# Mutating a minibinder against 2-C-methyl-D-erythritol 2,4-cyclodiphosphate synthase

The target is 2-C-methyl-D-erythritol 2,4-cyclodiphosphate synthase from Sodalis glossinidius.

Target sequence: MRIGHGFDVHKFGGEGPLIIGGVRIPYPQGLLAHSDGDVALHTATDALLGAAALGDIGKLFPDTDSAFKGADSRALLREAWRRIAAKGYRLGNLDITLIAQVPKMALHIPQMRVNIAEDLGCHMDDVNVKATTTEQLGFTGRGEGIACEAVALLVRTS

Starting binder sequence: GFEMSMEIEDGVLDLRVRLYEPSERARQLADIKQKAVREAVEAGNDALAREFFDSMYAKIEAEENR

Here is the predicted structure of the unmutated complex.
Amino acid sequence: MRIGHGFDVHKFGGEGPLIIGGVRIPYPQGLLAHSDGDVALHTATDALLGAAALGDIGKLFPDTDSAFKGADSRALLREAWRRIAAKGYRLGNLDITLIAQVPKMALHIPQMRVNIAEDLGCHMDDVNVKATTTEQLGFTGRGEGIACEAVALLVRTS
Amino acid sequence: GFEMSMEIEDGVLDLRVRLYEPSERARQLADIKQKAVREAVEAGNDALAREFFDSMYAKIEAEENR
Repeated sequence: MRIGHGFDVHKFGGEGPLIIGGVRIPYPQGLLAHSDGDVALHTATDALLGAAALGDIGKLFPDTDSAFKGADSRALLREAWRRIAAKGYRLGNLDITLIAQVPKMALHIPQMRVNIAEDLGCHMDDVNVKATTTEQLGFTGRGEGIACEAVALLVRTS
Repeated sequence: GFEMSMEIEDGVLDLRVRLYEPSERARQLADIKQKAVREAVEAGNDALAREFFDSMYAKIEAEENR
């Protein structure tokens, strides 16, 4: 068994759309990034890559590589997974924590889990997404951005 | 080919999904979406359950046409 951890933070900015876990969430701003700013998928990708010792999302998908120009974060997750599965791993489970004061995440979490399970080709019960605030403390509490943590477990196939 | 239907009456879900010789991907998608439908109904969110069912229909149809 192998574990990986991901951690990522993105600042609110621009006109959006806000995309988290592959779900477009109504909000006046998006998250600043070179991609679609999907902090949940970036963090999950980093956790999976970490568990496989493949580095991080920036190593595999540099913003200077035209092969991945225009790819959304779901496409990057699927490609990372293809490489991980090719090394003889399957998903044990994936646990994602979104840390945000705004917007409210709860109604969107079921669709996030579906999106991630589809991209990883796994059971819904292997993917968890949860959200918490920081009690109005710090940059997340002031609504300046969203932080995310993820833990992934990989097991060898057959 | 496939056949699927969904009815929700007084919080009771009748979900029927039959796939005729599906690809591995179609089977995975159907399993994921059926679980999502059931969880949404259990949470009392019939509208979300219908969205998941409609999405399942569209995704399986697209997979059958590849």

Every structure and binding effect described here is predicted by computation rather than measured.

## Trial 1

Problem: The starting design is the first baseline. What does A36L, in the binder's first helix, do to it?

Solution: The mutant is predicted to bind far more weakly and is dropped. Ala36 only grazes the target's Val114 and Met124, and with leucine there the binder cannot be placed reliably. The space beside these hydrophobic residues probably fits a methyl group but little more.

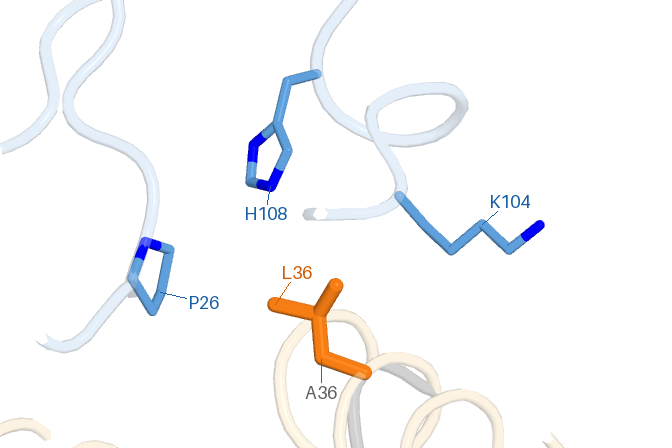
A36L with the old binder overlaid on the new pose, showing the old side chain in gray, the new one in orange and target residues Pro26, Lys104 and His108 in blue. These views use one predicted model apiece and draw its polar contacts as dashes; the text goes by what most predictions agree on, which may be fewer bonds.

## Trial 2

Problem: How does I32T, also in the first helix, compare with the baseline?

Solution: It ranks far lower, so isoleucine stays. The binder's Ile32 rests against the target's Val114, Ala117, Glu118 and Met124, whereas the threonine version has no dependable docking position. Threonine is smaller and more polar, so it likely covers this largely nonpolar patch poorly.

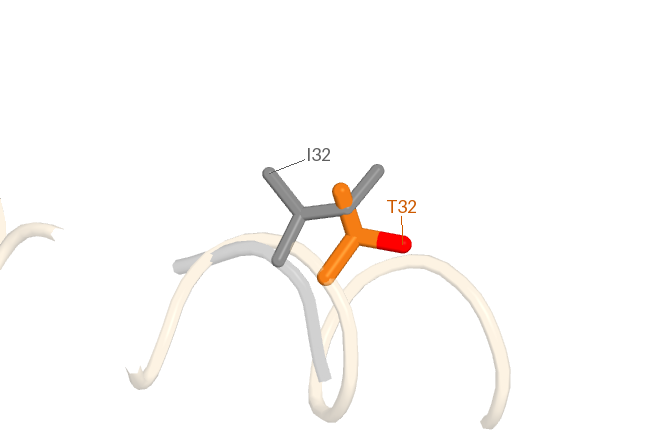
I32T with the old binder overlaid on the new pose and no target residue near enough to draw.

## Trial 3

Problem: K35R+S55Q changes a residue in each binder helix. What is the predicted effect?

Solution: The effect is positive, and the double mutant becomes the baseline. In the first helix, Arg35 does what lysine did, lying against the target's Met124 and forming a salt bridge with its Asp125. In the second, Ser55 has no lasting partner, while the longer Gln55 reaches the target's Gln111 with a hydrogen bond.

The binder's Gln28 also settles against the target's Gly121 and hydrogen-bonds to its backbone. The added polar contacts may explain the gain, but neither mutation can be credited alone.

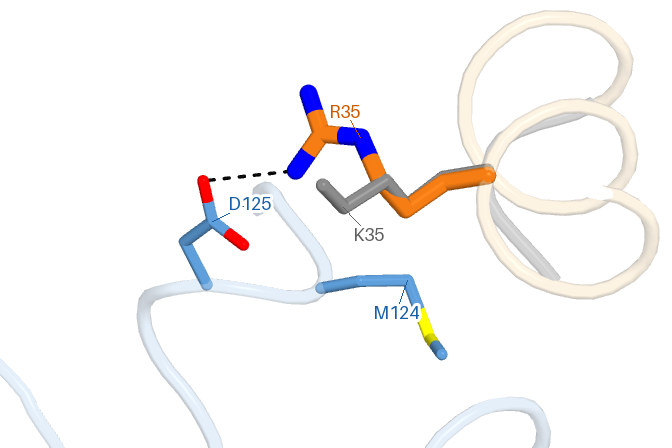
K35R with target residues Met124 and Asp125.

## Trial 4

Problem: Where does R25K+Q55I, again with a mutation in each helix, rank?

Solution: Far lower than the baseline, and both mutations are discarded. Beforehand, the binder's Arg25 hydrogen-bonds to the backbone of the target's Glu118, and Gln55 to the target's Gln111. Afterwards, the binder's placement is uncertain. Lysine lacks arginine's reach and broad hydrogen-bonding head, and isoleucine's side chain cannot hydrogen-bond at all, so either mutation or both could be responsible.

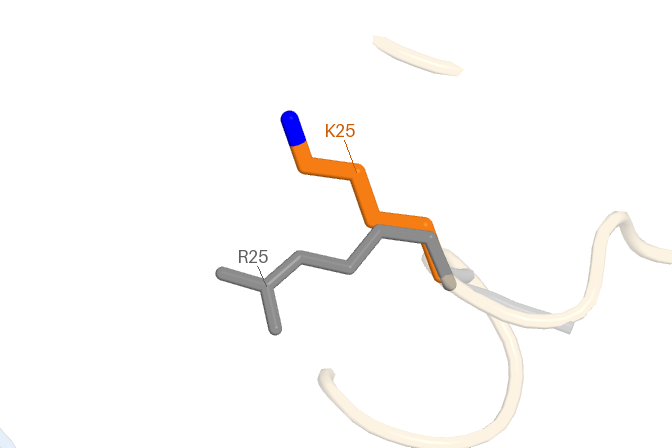
R25K with the old binder superimposed on the new pose and no target residue close enough to show.

## Trial 5

Problem: What happens when I32Y puts an aromatic ring in the first helix?

Solution: The design is predicted to bind much more weakly, and the baseline stands. Isoleucine's fit against the target's Val114, Ala117, Glu118 and Met124 gives way to a complex that cannot be modelled with confidence. Tyrosine is probably too bulky, which, alongside the threonine result, suggests that both size and hydrophobicity matter here.

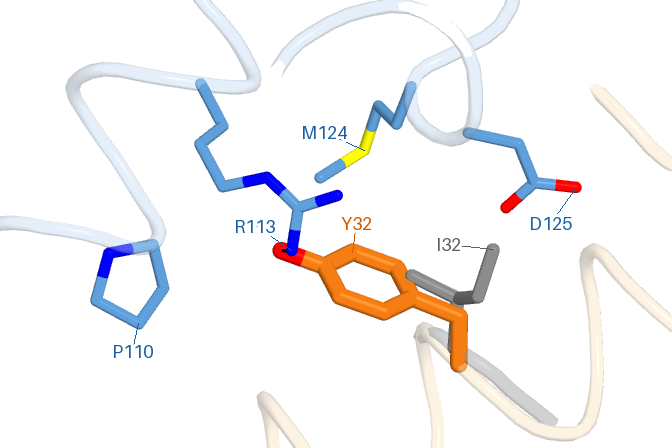
I32Y with the old binder overlaid on the new pose, beside target residues Pro110, Arg113, Met124 and Asp125.

## Trial 6

Problem: V37I adds a carbon to a side chain in the first helix. How does the design fare?

Solution: It ranks slightly higher, and Ile37 joins the baseline. Neither valine nor isoleucine touches the target consistently, so the contacts do not explain the small gain. Isoleucine generally suits helices better than valine, making an effect on the binder's own fold one possibility.

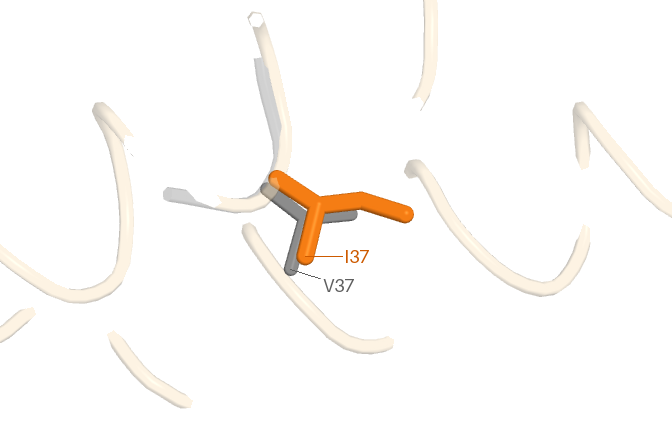
V37I, with no target residue near enough to draw.

## Trial 7

Problem: E61R reverses a charge in the second helix. What follows?

Solution: Predicted binding is essentially unchanged, and the binder keeps Glu61. Neither side chain engages the target, so the charge here appears to matter little.

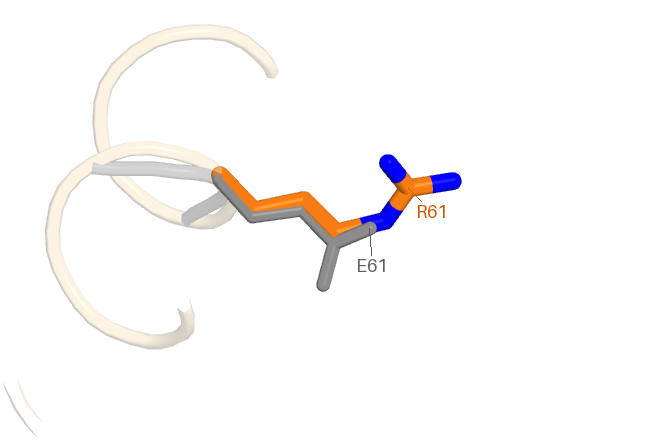
E61R, with no target residue within drawing range.

## Trial 8

Problem: What is the effect of K33R, which trades one positive residue for another in the first helix?

Solution: The predicted effect is about neutral, and the mutation is not kept. Like lysine, arginine leans on the target's Val114 and forms a salt bridge with its Glu118. Nearby, the binder's Arg25 exchanges its hydrogen bond to that glutamate's backbone for a salt bridge. The interface chemistry remains much alike, which may be why the ranking holds.

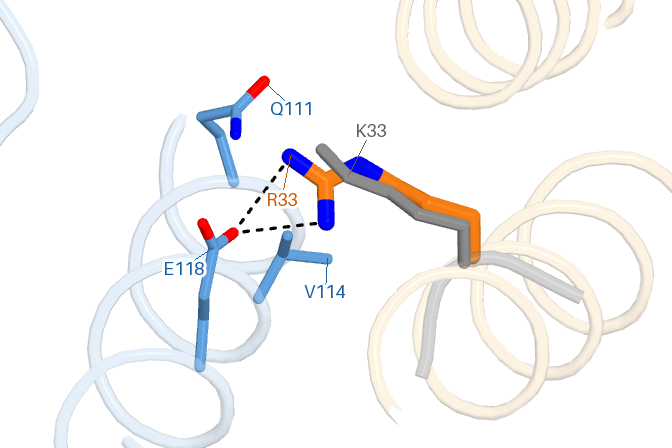
K33R with target residues Gln111, Val114 and Glu118.

## Trial 9

Problem: K33Y places an uncharged aromatic residue at the same position. How does it compare?

Solution: This design is predicted to bind more tightly and becomes the baseline. Tyr33 keeps the contact with the target's Val114 and replaces the salt bridge to its Glu118 with a hydrogen bond. The binder's Arg25 now also rests against that glutamate. The ring plausibly offers the valine a broader nonpolar face, while the hydroxyl still gives the carboxylate a partner.

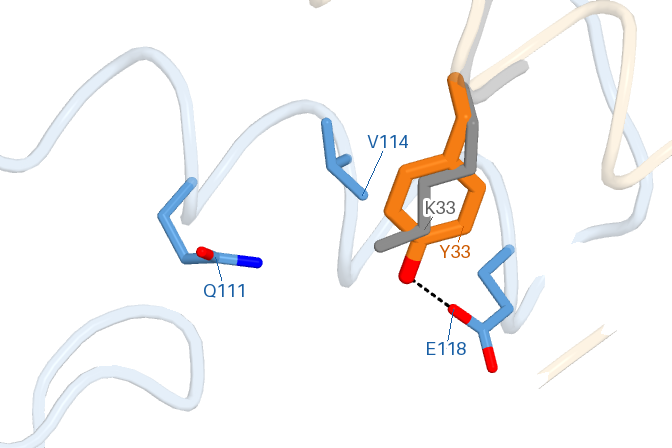
K33Y with target residues Gln111, Val114 and Glu118.

## Trial 10

Problem: How does the baseline respond to E51R, a charge reversal in the second helix?

Solution: The ranking hardly moves, so the binder retains Glu51. Neither glutamate nor arginine finds a stable partner on the target, which presumably leaves little to gain or lose.

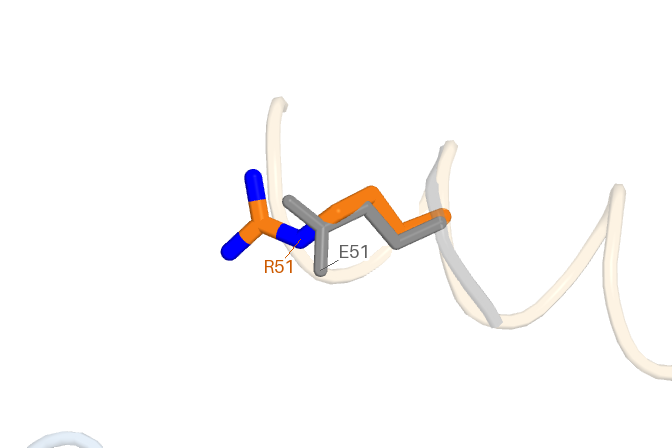
E51R, with no target residue close enough to appear.

## Trial 11

Problem: Q55T shortens a polar side chain in the second helix. What is predicted?

Solution: The mutant is expected to bind about as tightly as the baseline and is not adopted. Threonine loses glutamine's hydrogen bond to the target's Gln111. The binder's Arg25 also stops resting on the target's Glu118, and its Gln28 loses the backbone hydrogen bond to the target's Gly121. These contacts seem dispensable, perhaps because water can satisfy the polar groups about as well.

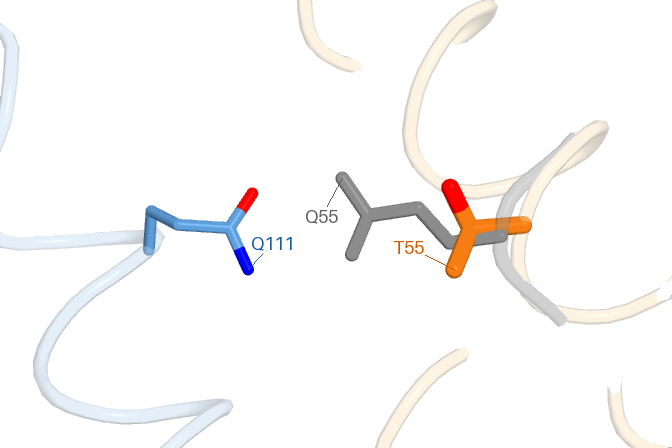
Q55T with target residue Gln111.

## Trial 12

Problem: What does I32D, which brings a negative charge to the first helix, do?

Solution: The predicted effect is strongly negative, and Ile32 remains. Where isoleucine spans the target's Val114, Ala117, Glu118 and Met124, aspartate holds only Met124, touching it and hydrogen-bonding to its backbone.

The binder's Gln28 gains a hydrogen bond and close contact with the target's His123, and its Arg35 presses on the target's Asp125. However, the binder's Arg25 lets go of the target's Glu118, and Gln28 loses its hydrogen bond to the target's Gly121. The new contacts apparently cannot make up for putting a charge on a hydrophobic patch.

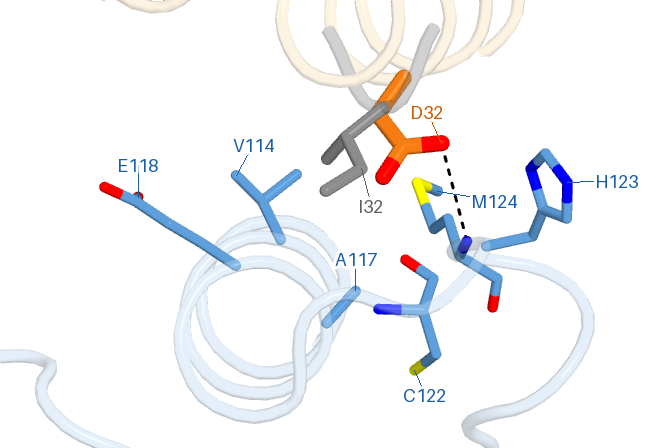
I32D with target residues Val114, Ala117, Glu118, Cys122, His123 and Met124.

## Trial 13

Problem: R35E turns a positive residue in the first helix negative. Where does it rank?

Solution: About level with the baseline, which keeps Arg35. Glutamate gives up the salt bridge to the target's Asp125 but still lies against its Met124. The binder's Arg25 no longer rests on the target's Glu118, and its Glu39 is no longer near the like-charged Asp125. Either the salt bridge contributes little, or relief of that repulsion offsets its loss.

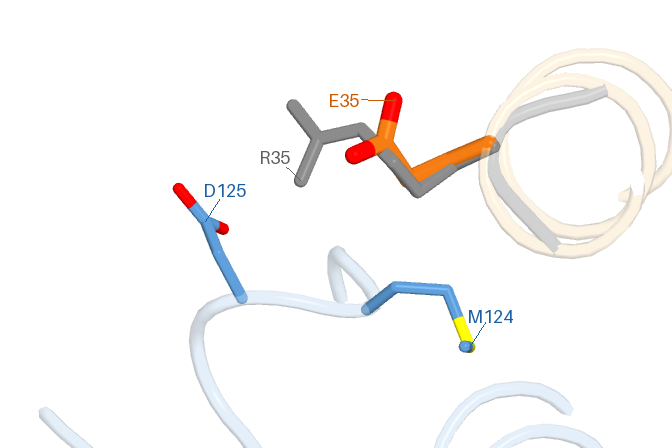
R35E with target residues Met124 and Asp125.

## Trial 14

Problem: What comes of Q55T+E64A, both in the second helix?

Solution: There is no clear change in predicted binding, and neither mutation is carried forward. Binder position 64 has no persistent target contact as glutamate or alanine. The losses of trial 11 recur, including the hydrogen bond to the target's Gln111, while the binder's Tyr33 gains close contact with the target's Glu118. Again, the bond made by the binder's Gln55 looks optional.

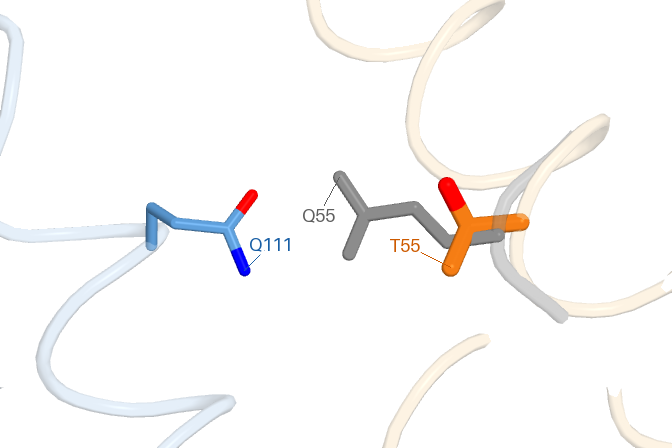
Q55T in the double mutant, with target residue Gln111.

## Trial 15

Problem: D14T+R35K alters the binder's second strand and restores a starting residue in its first helix. What is the result?

Solution: The pair ranks about the same, leaving the baseline in place. Binder position 14 stays out of the interface. Lys35 preserves arginine's contact with the target's Met124 and the salt bridge to its Asp125, although the binder's Ile32 loses touch with the target's Glu118. Lysine and arginine seem interchangeable here, with the caution that the mutations are tested together.

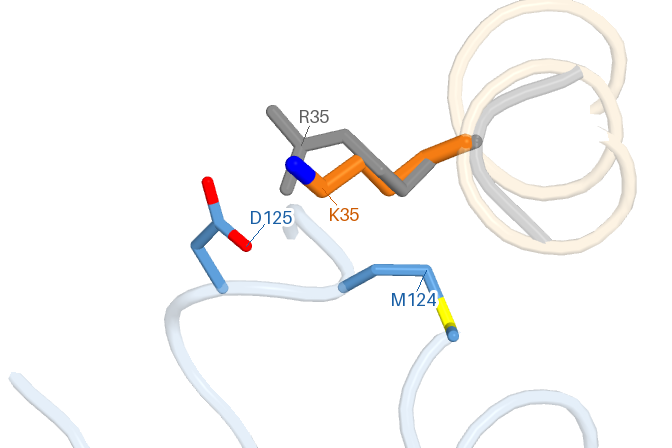
R35K with target residues Met124 and Asp125.

## Trial 16

Problem: How does R35Q, which leaves that first-helix position uncharged, affect predicted binding?

Solution: The effect is negligible, and Arg35 stays. Glutamine loses the salt bridge to the target's Asp125 and maintains the contact with its Met124. Positive, negative and neutral side chains all rank alike here, which suggests that the carbon stem they share matters more than the charge at the tip.

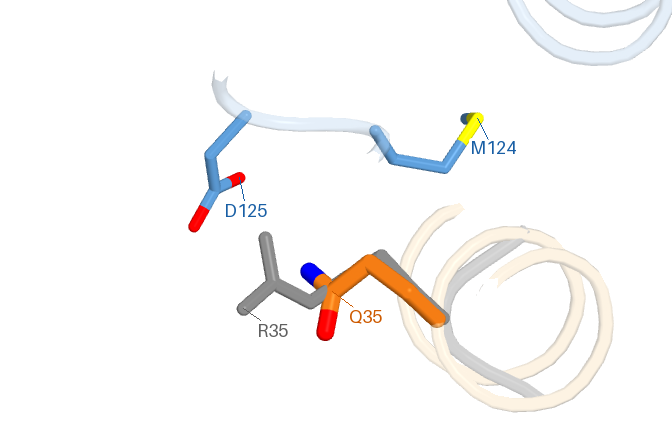
R35Q with target residues Met124 and Asp125.

## Trial 17

Problem: A36N introduces a polar amide into the first helix. How does it fare?

Solution: The binder is predicted to bind far more weakly, so the mutation is rejected. Alanine lightly brushes the target's Val114 and Met124, while asparagine leaves the binding geometry unresolved. Since nonpolar leucine and polar asparagine are both so costly, size is the likeliest shared cause.

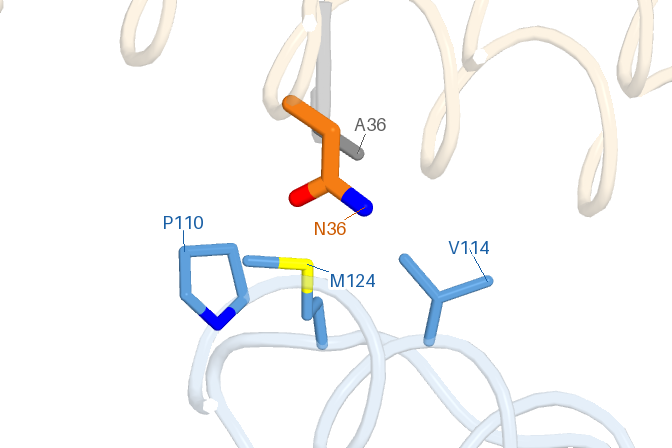
A36N with the old binder overlaid on the new pose, beside target residues Pro110, Val114 and Met124.

## The best design and what the target wants

The best design carries K33Y+K35R+V37I+S55Q. It ranks far higher than the start, and its interface is predicted with confidence.

Final binder sequence: GFEMSMEIEDGVLDLRVRLYEPSERARQLADIYQRAIREAVEAGNDALAREFFDQMYAKIEAEENR

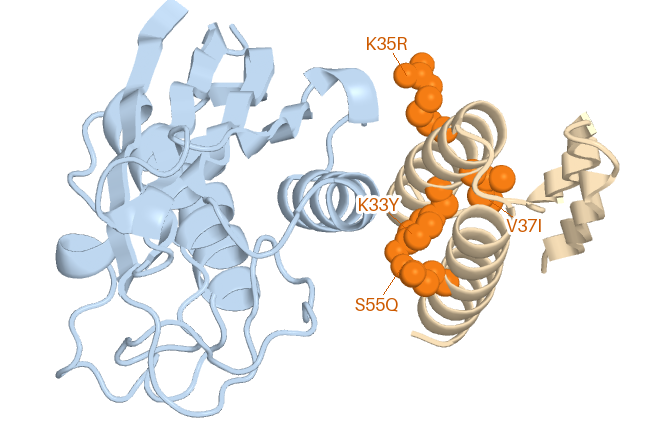
The whole final complex, with the target in pale blue, the binder in pale orange and side chains that differ from the start as orange spheres.

The predictions favor a close hydrophobic fit over the target's Val114, Ala117 and Met124. On the binder, that means isoleucine at position 32 and a small alanine at 36. At 33, tyrosine is preferred to lysine or arginine, touching the target's Val114 while hydrogen-bonding to its Glu118. Isoleucine at 37 helps slightly without a direct contact.

The binder's Arg25, Leu29 and Lys59 also gather around the target's Glu118. Arg25 seems worth keeping, though it is only ever replaced as part of a pair. The binder's Leu48 and Phe52 cover the target's Pro110, and its Gln28, Asp31 and Glu39 make polar contacts with the target's Gly121, His123 and Arg113, respectively. No trial tests those residues, or Leu29 and Lys59.

Binder position 35 accepts long side chains of any charge against the target's Met124, position 55 takes glutamine or threonine, and charge reversals at 51 and 61 make little difference. What the predictions most clearly disfavor is a small polar, acidic or bulky aromatic residue at 32, and added bulk at 36.